# A minibinder against a Thermoprotei NUDIX hydrolase

The target was a NUDIX hydrolase from Thermoprotei.

Target sequence: MPIRVGVGAVVIHNGNVLLVKRRNPPSANMWSIPGGHVEPGESIMETAVRELLEETGVVGKPLGVIDITDLFVKNRKGDLAVRYIIIDVLVEPVKIDLKPGGDALDAVFIPLDRVLEMDLTPSTRRFFEKMLSRGSCSIEPSEVYIVEELF

Starting binder sequence: GSVAEIAAIEEEMIAQSEAAVAKYDAIAADGSATPEDYDDAVDEIVDIYLDGHADMEAVNDGDYTEEEVDDIAGAVLLEYLKPFEDYILDRY

Predicted structure:
Amino acid sequence: MPIRVGVGAVVIHNGNVLLVKRRNPPSANMWSIPGGHVEPGESIMETAVRELLEETGVVGKPLGVIDITDLFVKNRKGDLAVRYIIIDVLVEPVKIDLKPGGDALDAVFIPLDRVLEMDLTPSTRRFFEKMLSRGSCSIEPSEVYIVEELF
Amino acid sequence: GSVAEIAAIEEEMIAQSEAAVAKYDAIAADGSATPEDYDDAVDEIVDIYLDGHADMEAVNDGDYTEEEVDDIAGAVLLEYLKPFEDYILDRY
């Protein structure tokens, strides 16, 4: 059974969160957190920064992990086939000039207290529902260590 | 031996998966694809993998480790899930 890793880049700036509008079906025209899957030789922190830049033009500094989703994809009989680990990384913006690109039709900063008014992908809606249910603007990322082992 | 049998099963999984992707590409191209069509595509590709993986395990007589059989079958699954990966990640 294969395991795959996806990474989201969460950018919050002056109480506004960065969203991208999906280009491709079936989620076309829905809004989500910028992100994608990890490439060979790339850390999760590097993935967050790369996808953020490609999709929005925002240059950012990764701060750490704020959420992990462990997704088990099953057939109709309940047999497990593939597992995705989706890691959301908090990213501090350094340059915020929006230039939507890649799989993103558009990019926008939306006030956090209005984010659930957007037509969000289901996974993005669950993320913000969870974050906002904690009743806090405070987000405390967990530190990530990058270790390169030879032999 | 089981090396040749596992290779034949892998080839069959690839052919079945290519047919499944082509069917759903045709639906997507005419703009009529629904979330259910994508669910059906993912379910079909997953079933091809599960059936092929089980067949590989049944014929393997020690030529491969369990991990090696998992890797062979899993590589086919991952290759043919690529067109649907954004759907999977955005939906869940």

All structures and binding effects described here were computed, and none should be read as an experimental finding.

## Helix 4 and the neighboring helices

In round 1, the Glu85Leu variant was predicted to bind far less well than the reference, the best design so far, which at this point was the starting binder. Glu85, in binder helix 4, had formed a salt bridge with target Arg4 and packed against target Tyr84, both strand residues. The variant could not be placed on the target with confidence. Leucine can pack against an aromatic ring but cannot pair with arginine, so the loss of the charge was a likely cause.

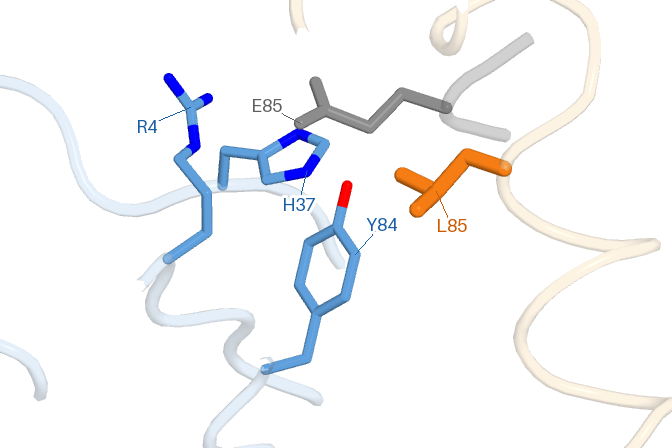
Glu85Leu near target Arg4, His37 and Tyr84, with the old side chain in gray, the new one in orange and target residues in blue. Dashes in these pictures mark polar contacts in a single prediction; the description keeps to bonds found in a majority of the models.

Round 2 combined Leu81Thr with Tyr87Gln, and the mutant looked like a step backward in predicted binding. In the reference, Leu81 of binder helix 3 only grazed target Val82 and Tyr84, while Tyr87 of helix 4 rested on Pro26 in a target loop. No reliable complex emerged for the mutant. Both substitutions gave up nonpolar surface, and glutamine lacks the flat ring that stacks well on proline, but either could have been responsible.

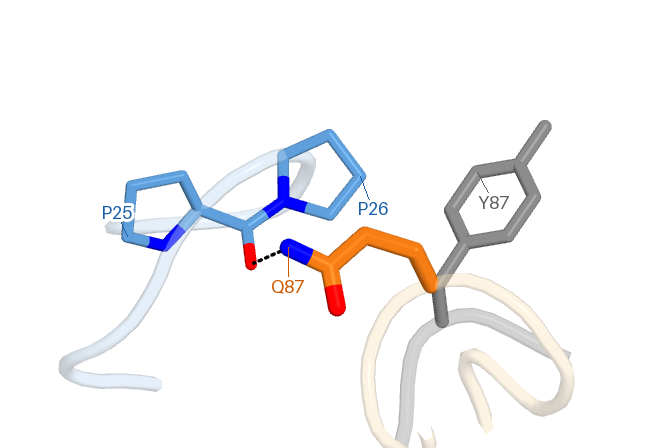
Tyr87Gln beside target Pro25 and Pro26.

In round 3, Val46Lys and Asp90Asn, when placed in the reference, shifted predicted binding sharply for the worse. Val46 of binder helix 2 had packed on target Asn75 and Ala81. Asp90 of helix 4 had packed on target Thr121 and made a backbone-to-backbone hydrogen bond with target Ser123. The variant's position on the target was uncertain. A lysine charge may have been unwelcome in a small packing site, or the loss of the aspartate charge may have mattered; the paired change could not distinguish these possibilities.

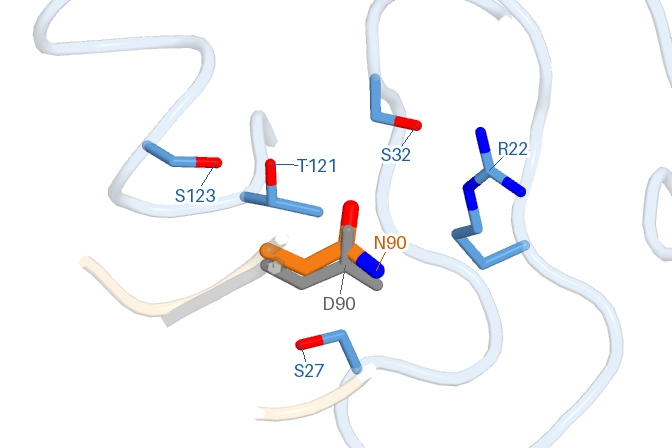
Asp90Asn among target Arg22, Ser27, Ser32, Thr121 and Ser123.

Round 4 assessed Glu85Ser, and the binder was predicted to perform far below the reference. Once more, no dependable bound arrangement was found. Serine is polar, but it is uncharged and too short to replace glutamate against target Arg4 and Tyr84. The similar results for leucine and serine suggested that this site needed an acidic group, and that neither hydrophobicity nor polarity alone would serve.

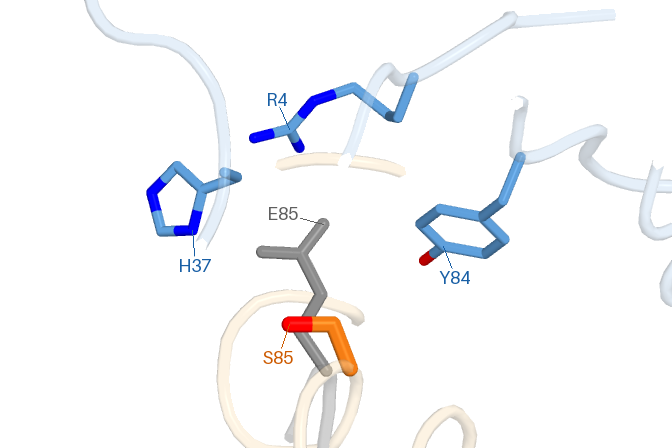
Glu85Ser, with the variant laid onto the earlier design's pose, near target Arg4, His37 and Tyr84.

In round 5, the predicted binding of the Asp86His variant paralleled that of the reference. Asp86 of binder helix 4 had lain close to the like charge of target Asp103. Histidine removed that pairing but made only glancing contact with target Arg22 and Asp103. Any repulsion it relieved was apparently minor, and the starting binder remained the reference.

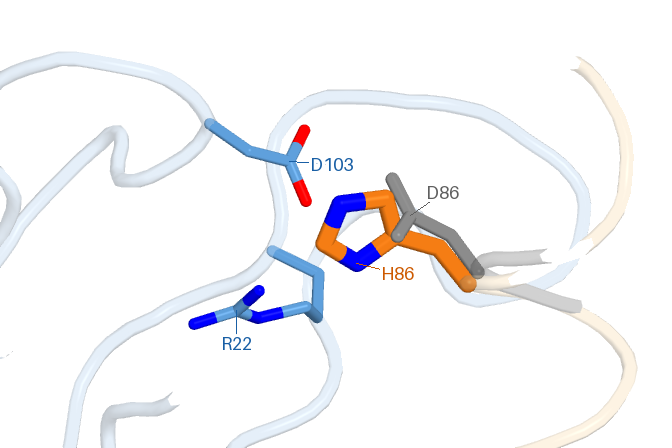
Asp86His near target Arg22 and Asp103.

## Helices 2 and 3 against the target's loops

The round 6 mutant, carrying Tyr38Met and Asp70Gly, looked weaker than the reference in the prediction. Tyr38 of binder helix 2 had packed on target Pro26, and Asp70 of helix 3 had just brushed target Met1. The model settled on no convincing complex. Methionine removed a ring from the proline contact, while glycine tends to destabilize helices, so each substitution offered a plausible explanation.

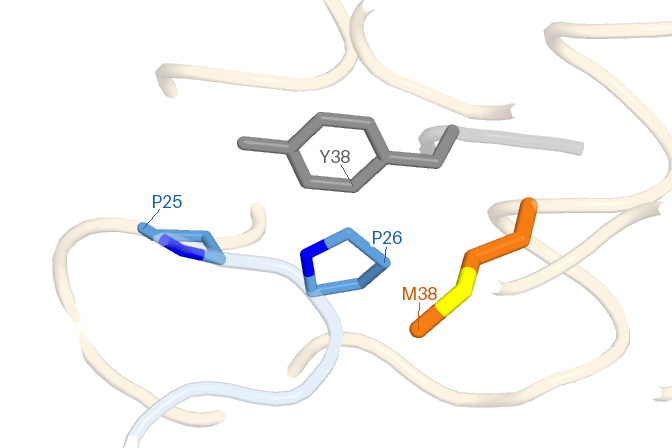
Tyr38Met beside target Pro25 and Pro26.

In round 7, Asp47Asn and His53Lys together shifted predicted binding strongly for the better. Both lay in binder helix 2. Asn47 kept the hydrogen bond that Asp47 had made to target Asn75, as an amide readily can, and neither histidine nor lysine at position 53 touched the target steadily. Elsewhere, binder Asp70 gained a hydrogen bond to the backbone of target Met1.

These small changes in contact did not readily explain so large a gain. Both substitutions made an acidic binder less negative, which may have helped, but neither was tested alone. The double variant became the reference.

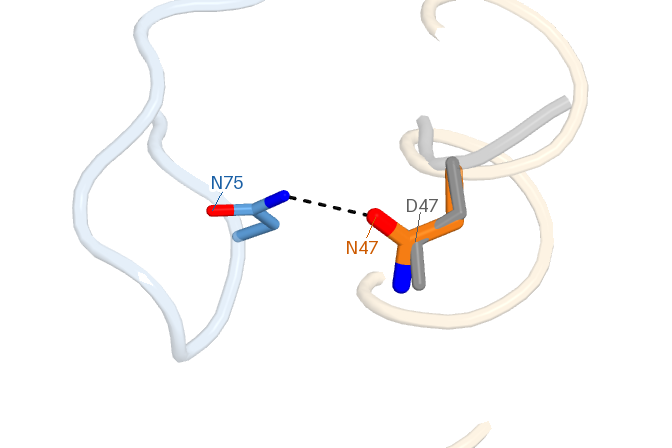
Asp47Asn beside target Asn75.

## Helices 3 and 4 against the target's strands

Round 8 assessed Glu85Asp, and the binder was predicted to perform like the new reference. In that reference, Glu85 formed its salt bridge with target Arg4 and both packed against and hydrogen-bonded to target His37 and Tyr84. Asp85 kept the salt bridge and the bond to Tyr84 and packed on all of these residues, although the bond to His37 disappeared.

Nearby, binder Leu81 gained packing on target Val82 and binder Leu89 on target His37, while binder Asp86 lost a salt bridge it had acquired with target Arg22. Set beside rounds 1 and 4, the result implied that charge mattered more than exact length at position 85. Glutamate was retained.

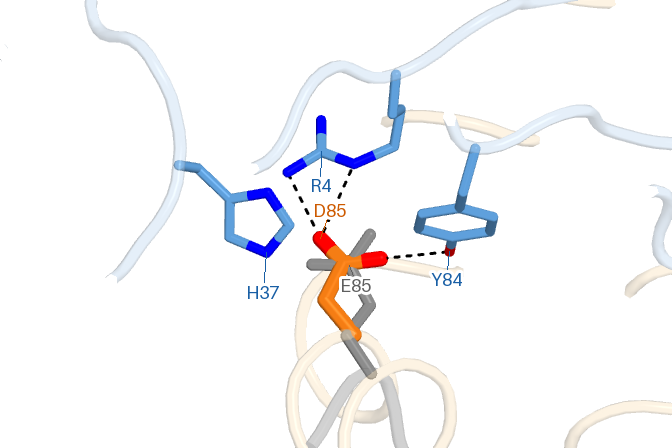
Glu85Asp near target Arg4, His37 and Tyr84.

In round 9, the variant with Tyr38Phe and Leu89Arg underperformed the reference in predicted binding. Phe38 packed on target Pro26 as tyrosine had. Leu89 of binder helix 4 had packed on target Tyr84 and Ile86, and its backbone had hydrogen-bonded to target Ser123. Arg89 kept the Ile86 contact and the backbone bond, but lost Tyr84 and brought a positive charge close to target Arg22.

The salt bridge from binder Asp86 to target Arg22 also disappeared, as did packing of binder Asp90 on target Ser27. An arginine in a hydrophobic site beside another arginine seemed the likelier cause, although the round did not isolate it.

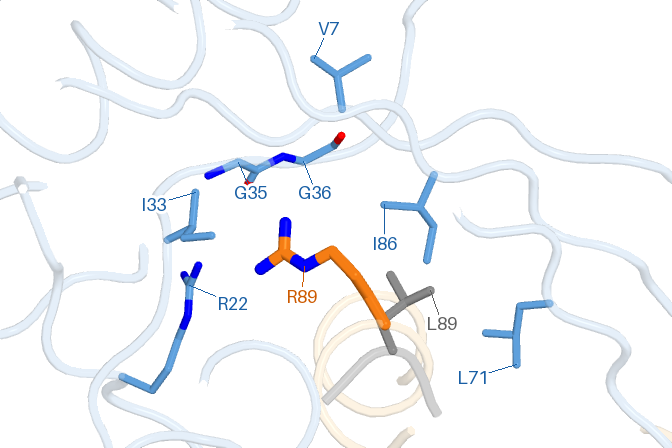
Leu89Arg among target Val7, Arg22, Ile33, Gly35, Gly36, Leu71 and Ile86.

The Leu81Tyr mutant of round 10 looked like a setback for predicted binding. Tyrosine packed on target Val82 and Tyr84, which leucine had scarcely reached. However, binder Asp90 lost its packing on target Ser27 and its backbone-to-backbone bond with target Ser123, and binder Asp86 no longer lay near target Asp103. The larger ring may have displaced helix 4, illustrating how added contact at one position can be paid for at another.

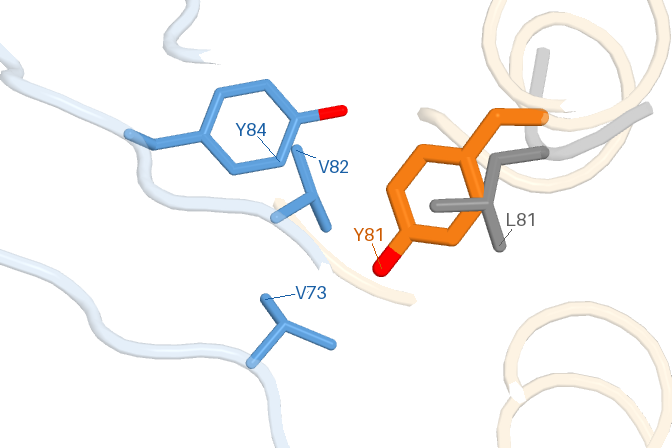
Leu81Tyr near target Val73, Val82 and Tyr84.

In round 11, introducing Leu50Lys and Glu85Tyr moved predicted binding far below the reference, and the complex could no longer be modelled with confidence. Leu50 of binder helix 2 had packed on target Asn75, and Glu85 had engaged target Arg4, His37 and Tyr84. Removing the acid at position 85 had been very costly in the earlier single substitutions and could have sufficed here. Little could therefore be concluded about lysine at position 50.

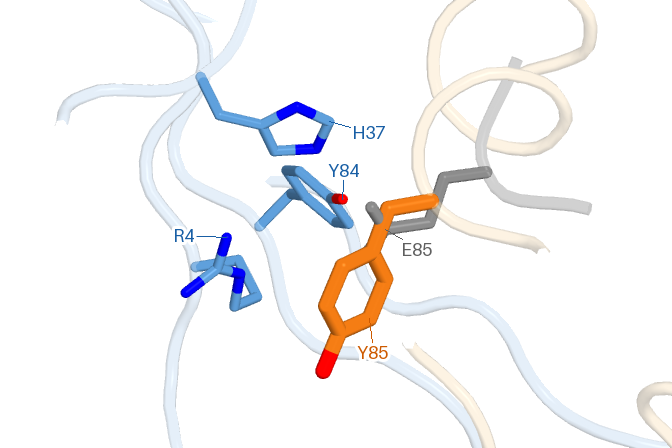
Glu85Tyr near target Arg4, His37 and Tyr84.

## Helices 1 to 3 and the edge of the interface

Round 12 assessed Pro35Asp with Val46Leu, and the binder was predicted to outperform the reference. Position 35, in binder helix 2, made no lasting target contact as either residue. Leu46 kept valine's packing on target Asn75 and Ala81 and also reached target Lys74. At the binder's C-terminus, Tyr92 gained packing on target Thr69, Ile86 and Ser123.

Leucine is longer than valine and better suited to a helix, so it may have filled the site more comfortably, but a contribution from Asp35 could not be excluded. Both substitutions were carried forward.

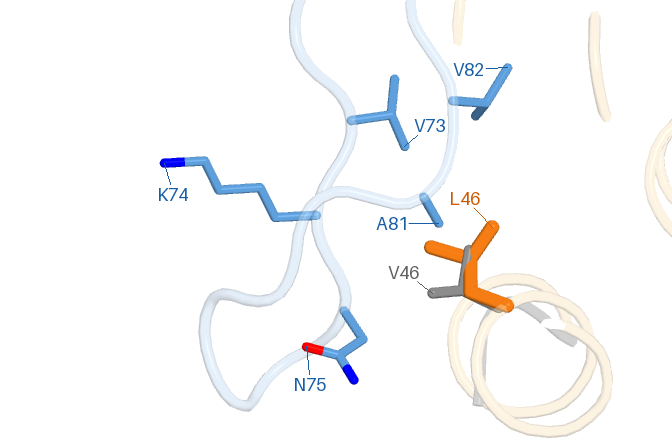
Val46Leu among target Val73, Lys74, Asn75, Ala81 and Val82.

In round 13, the Tyr24Phe variant's predicted binding surpassed that of the reference. Neither residue, in binder helix 1, made steady contact with the target. The new contacts came from binder Arg91 in helix 4, which hydrogen-bonded to the backbone of target Pro26 and to target Ser27, and packed on target Pro122. Removing the hydroxyl may have adjusted packing within the binder, but the contacts did not show how the effect was transmitted. This variant became the reference.

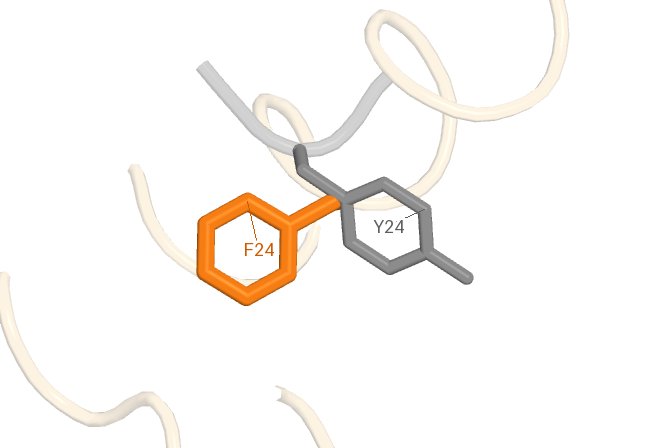
Tyr24Phe, with no target residue close enough to be drawn.

The Tyr49Asp mutant of round 14 looked about even with the reference in predicted binding. Tyr49 of binder helix 2 had hydrogen-bonded to the backbone of target Met1 and packed on target Pro2 and Ala81, whereas the short aspartate only skimmed Ala81. Binder Arg91 also lost its bonds to target Pro26 and Ser27.

New packing of binder Leu50 on target Asp79 and binder Leu81 on target Val82 may have compensated. Neither the tyrosine nor the Arg91 hydrogen bonds appeared indispensable, and the reference was kept.

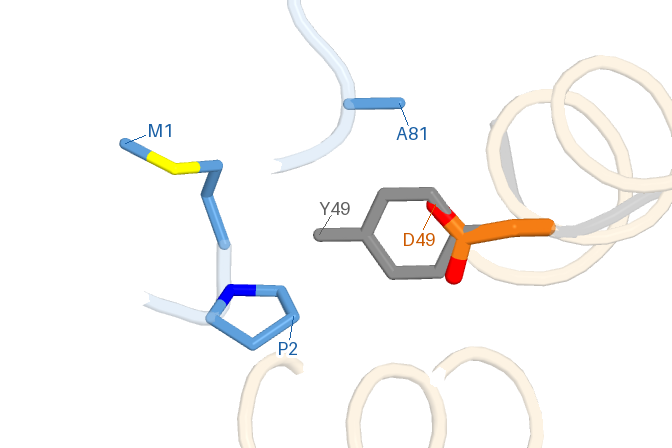
Tyr49Asp near target Met1, Pro2 and Ala81.

In round 15, Lys53Leu and Asp70Phe, when placed in the reference, shifted predicted binding unfavorably. Binder Lys53 had by then come into faint contact with target Met1, which leucine did not maintain. Phe70 lacked a side-chain acceptor to replace the bond from binder Asp70 to the Met1 backbone, and merely brushed that residue. Binder Arg91 lost its contacts with target Pro26, Ser27 and Pro122. This edge of the interface seemed to gain nothing from hydrophobic side chains, though the cost could not be assigned to either substitution.

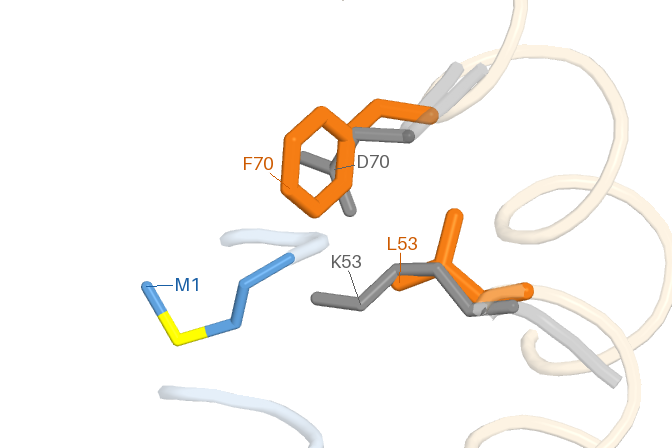
Asp70Phe and Lys53Leu near target Met1.

## The interface as a whole

The best design was the round 13 variant, which carried Tyr24Phe, Pro35Asp, Val46Leu, Asp47Asn and His53Lys. It was predicted to bind far better than the starting binder, with a confidently modelled interface.

Final binder sequence: GSVAEIAAIEEEMIAQSEAAVAKFDAIAADGSATDEDYDDAVDEILNIYLDGKADMEAVNDGDYTEEEVDDIAGAVLLEYLKPFEDYILDRY

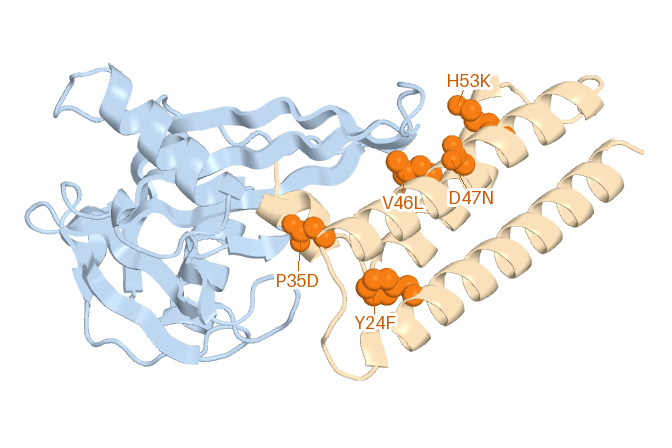
The whole final complex, with the target in pale blue, the binder in pale orange and side chains that differ from the start as orange spheres.

The predictions most clearly favored an acid, glutamate or aspartate, at binder position 85, facing target Arg4 and Tyr84. Around it, the best design placed nonpolar binder residues on the target's strands: Ile88 on Tyr84, Leu89 on Tyr84 and Ile86, and Tyr92 on Thr69, Leu71 and Ile86. Binder Asp86 and Asp90 paired with target Arg22, although position 86 had tolerated histidine in the starting binder, and the backbone at binder positions 89 and 90 bonded to target Ser123.

Along helix 2, the favored design set Leu46 and Leu50 against target Asn75 and Ala81, with Asn47 as a hydrogen-bond partner for Asn75. Binder Asp40 and Asp43, which were never varied, formed salt bridges with target Arg76. Binder Tyr38 and Tyr87 supplied rings for target Pro26, Leu77 and Leu78 covered target Pro2, and Asp70 bonded to the backbone of target Met1. Binder Phe24 was favored despite having no steady target contact.

The predictions argued most firmly against an uncharged residue at binder position 85, and also against a ring as bulky as tyrosine at 81. More tentatively, since the evidence came from paired substitutions, they favored keeping positive charge out of positions 46 and 89, aromatic rings at 38 and 87, and polar side chains at 53 and 70.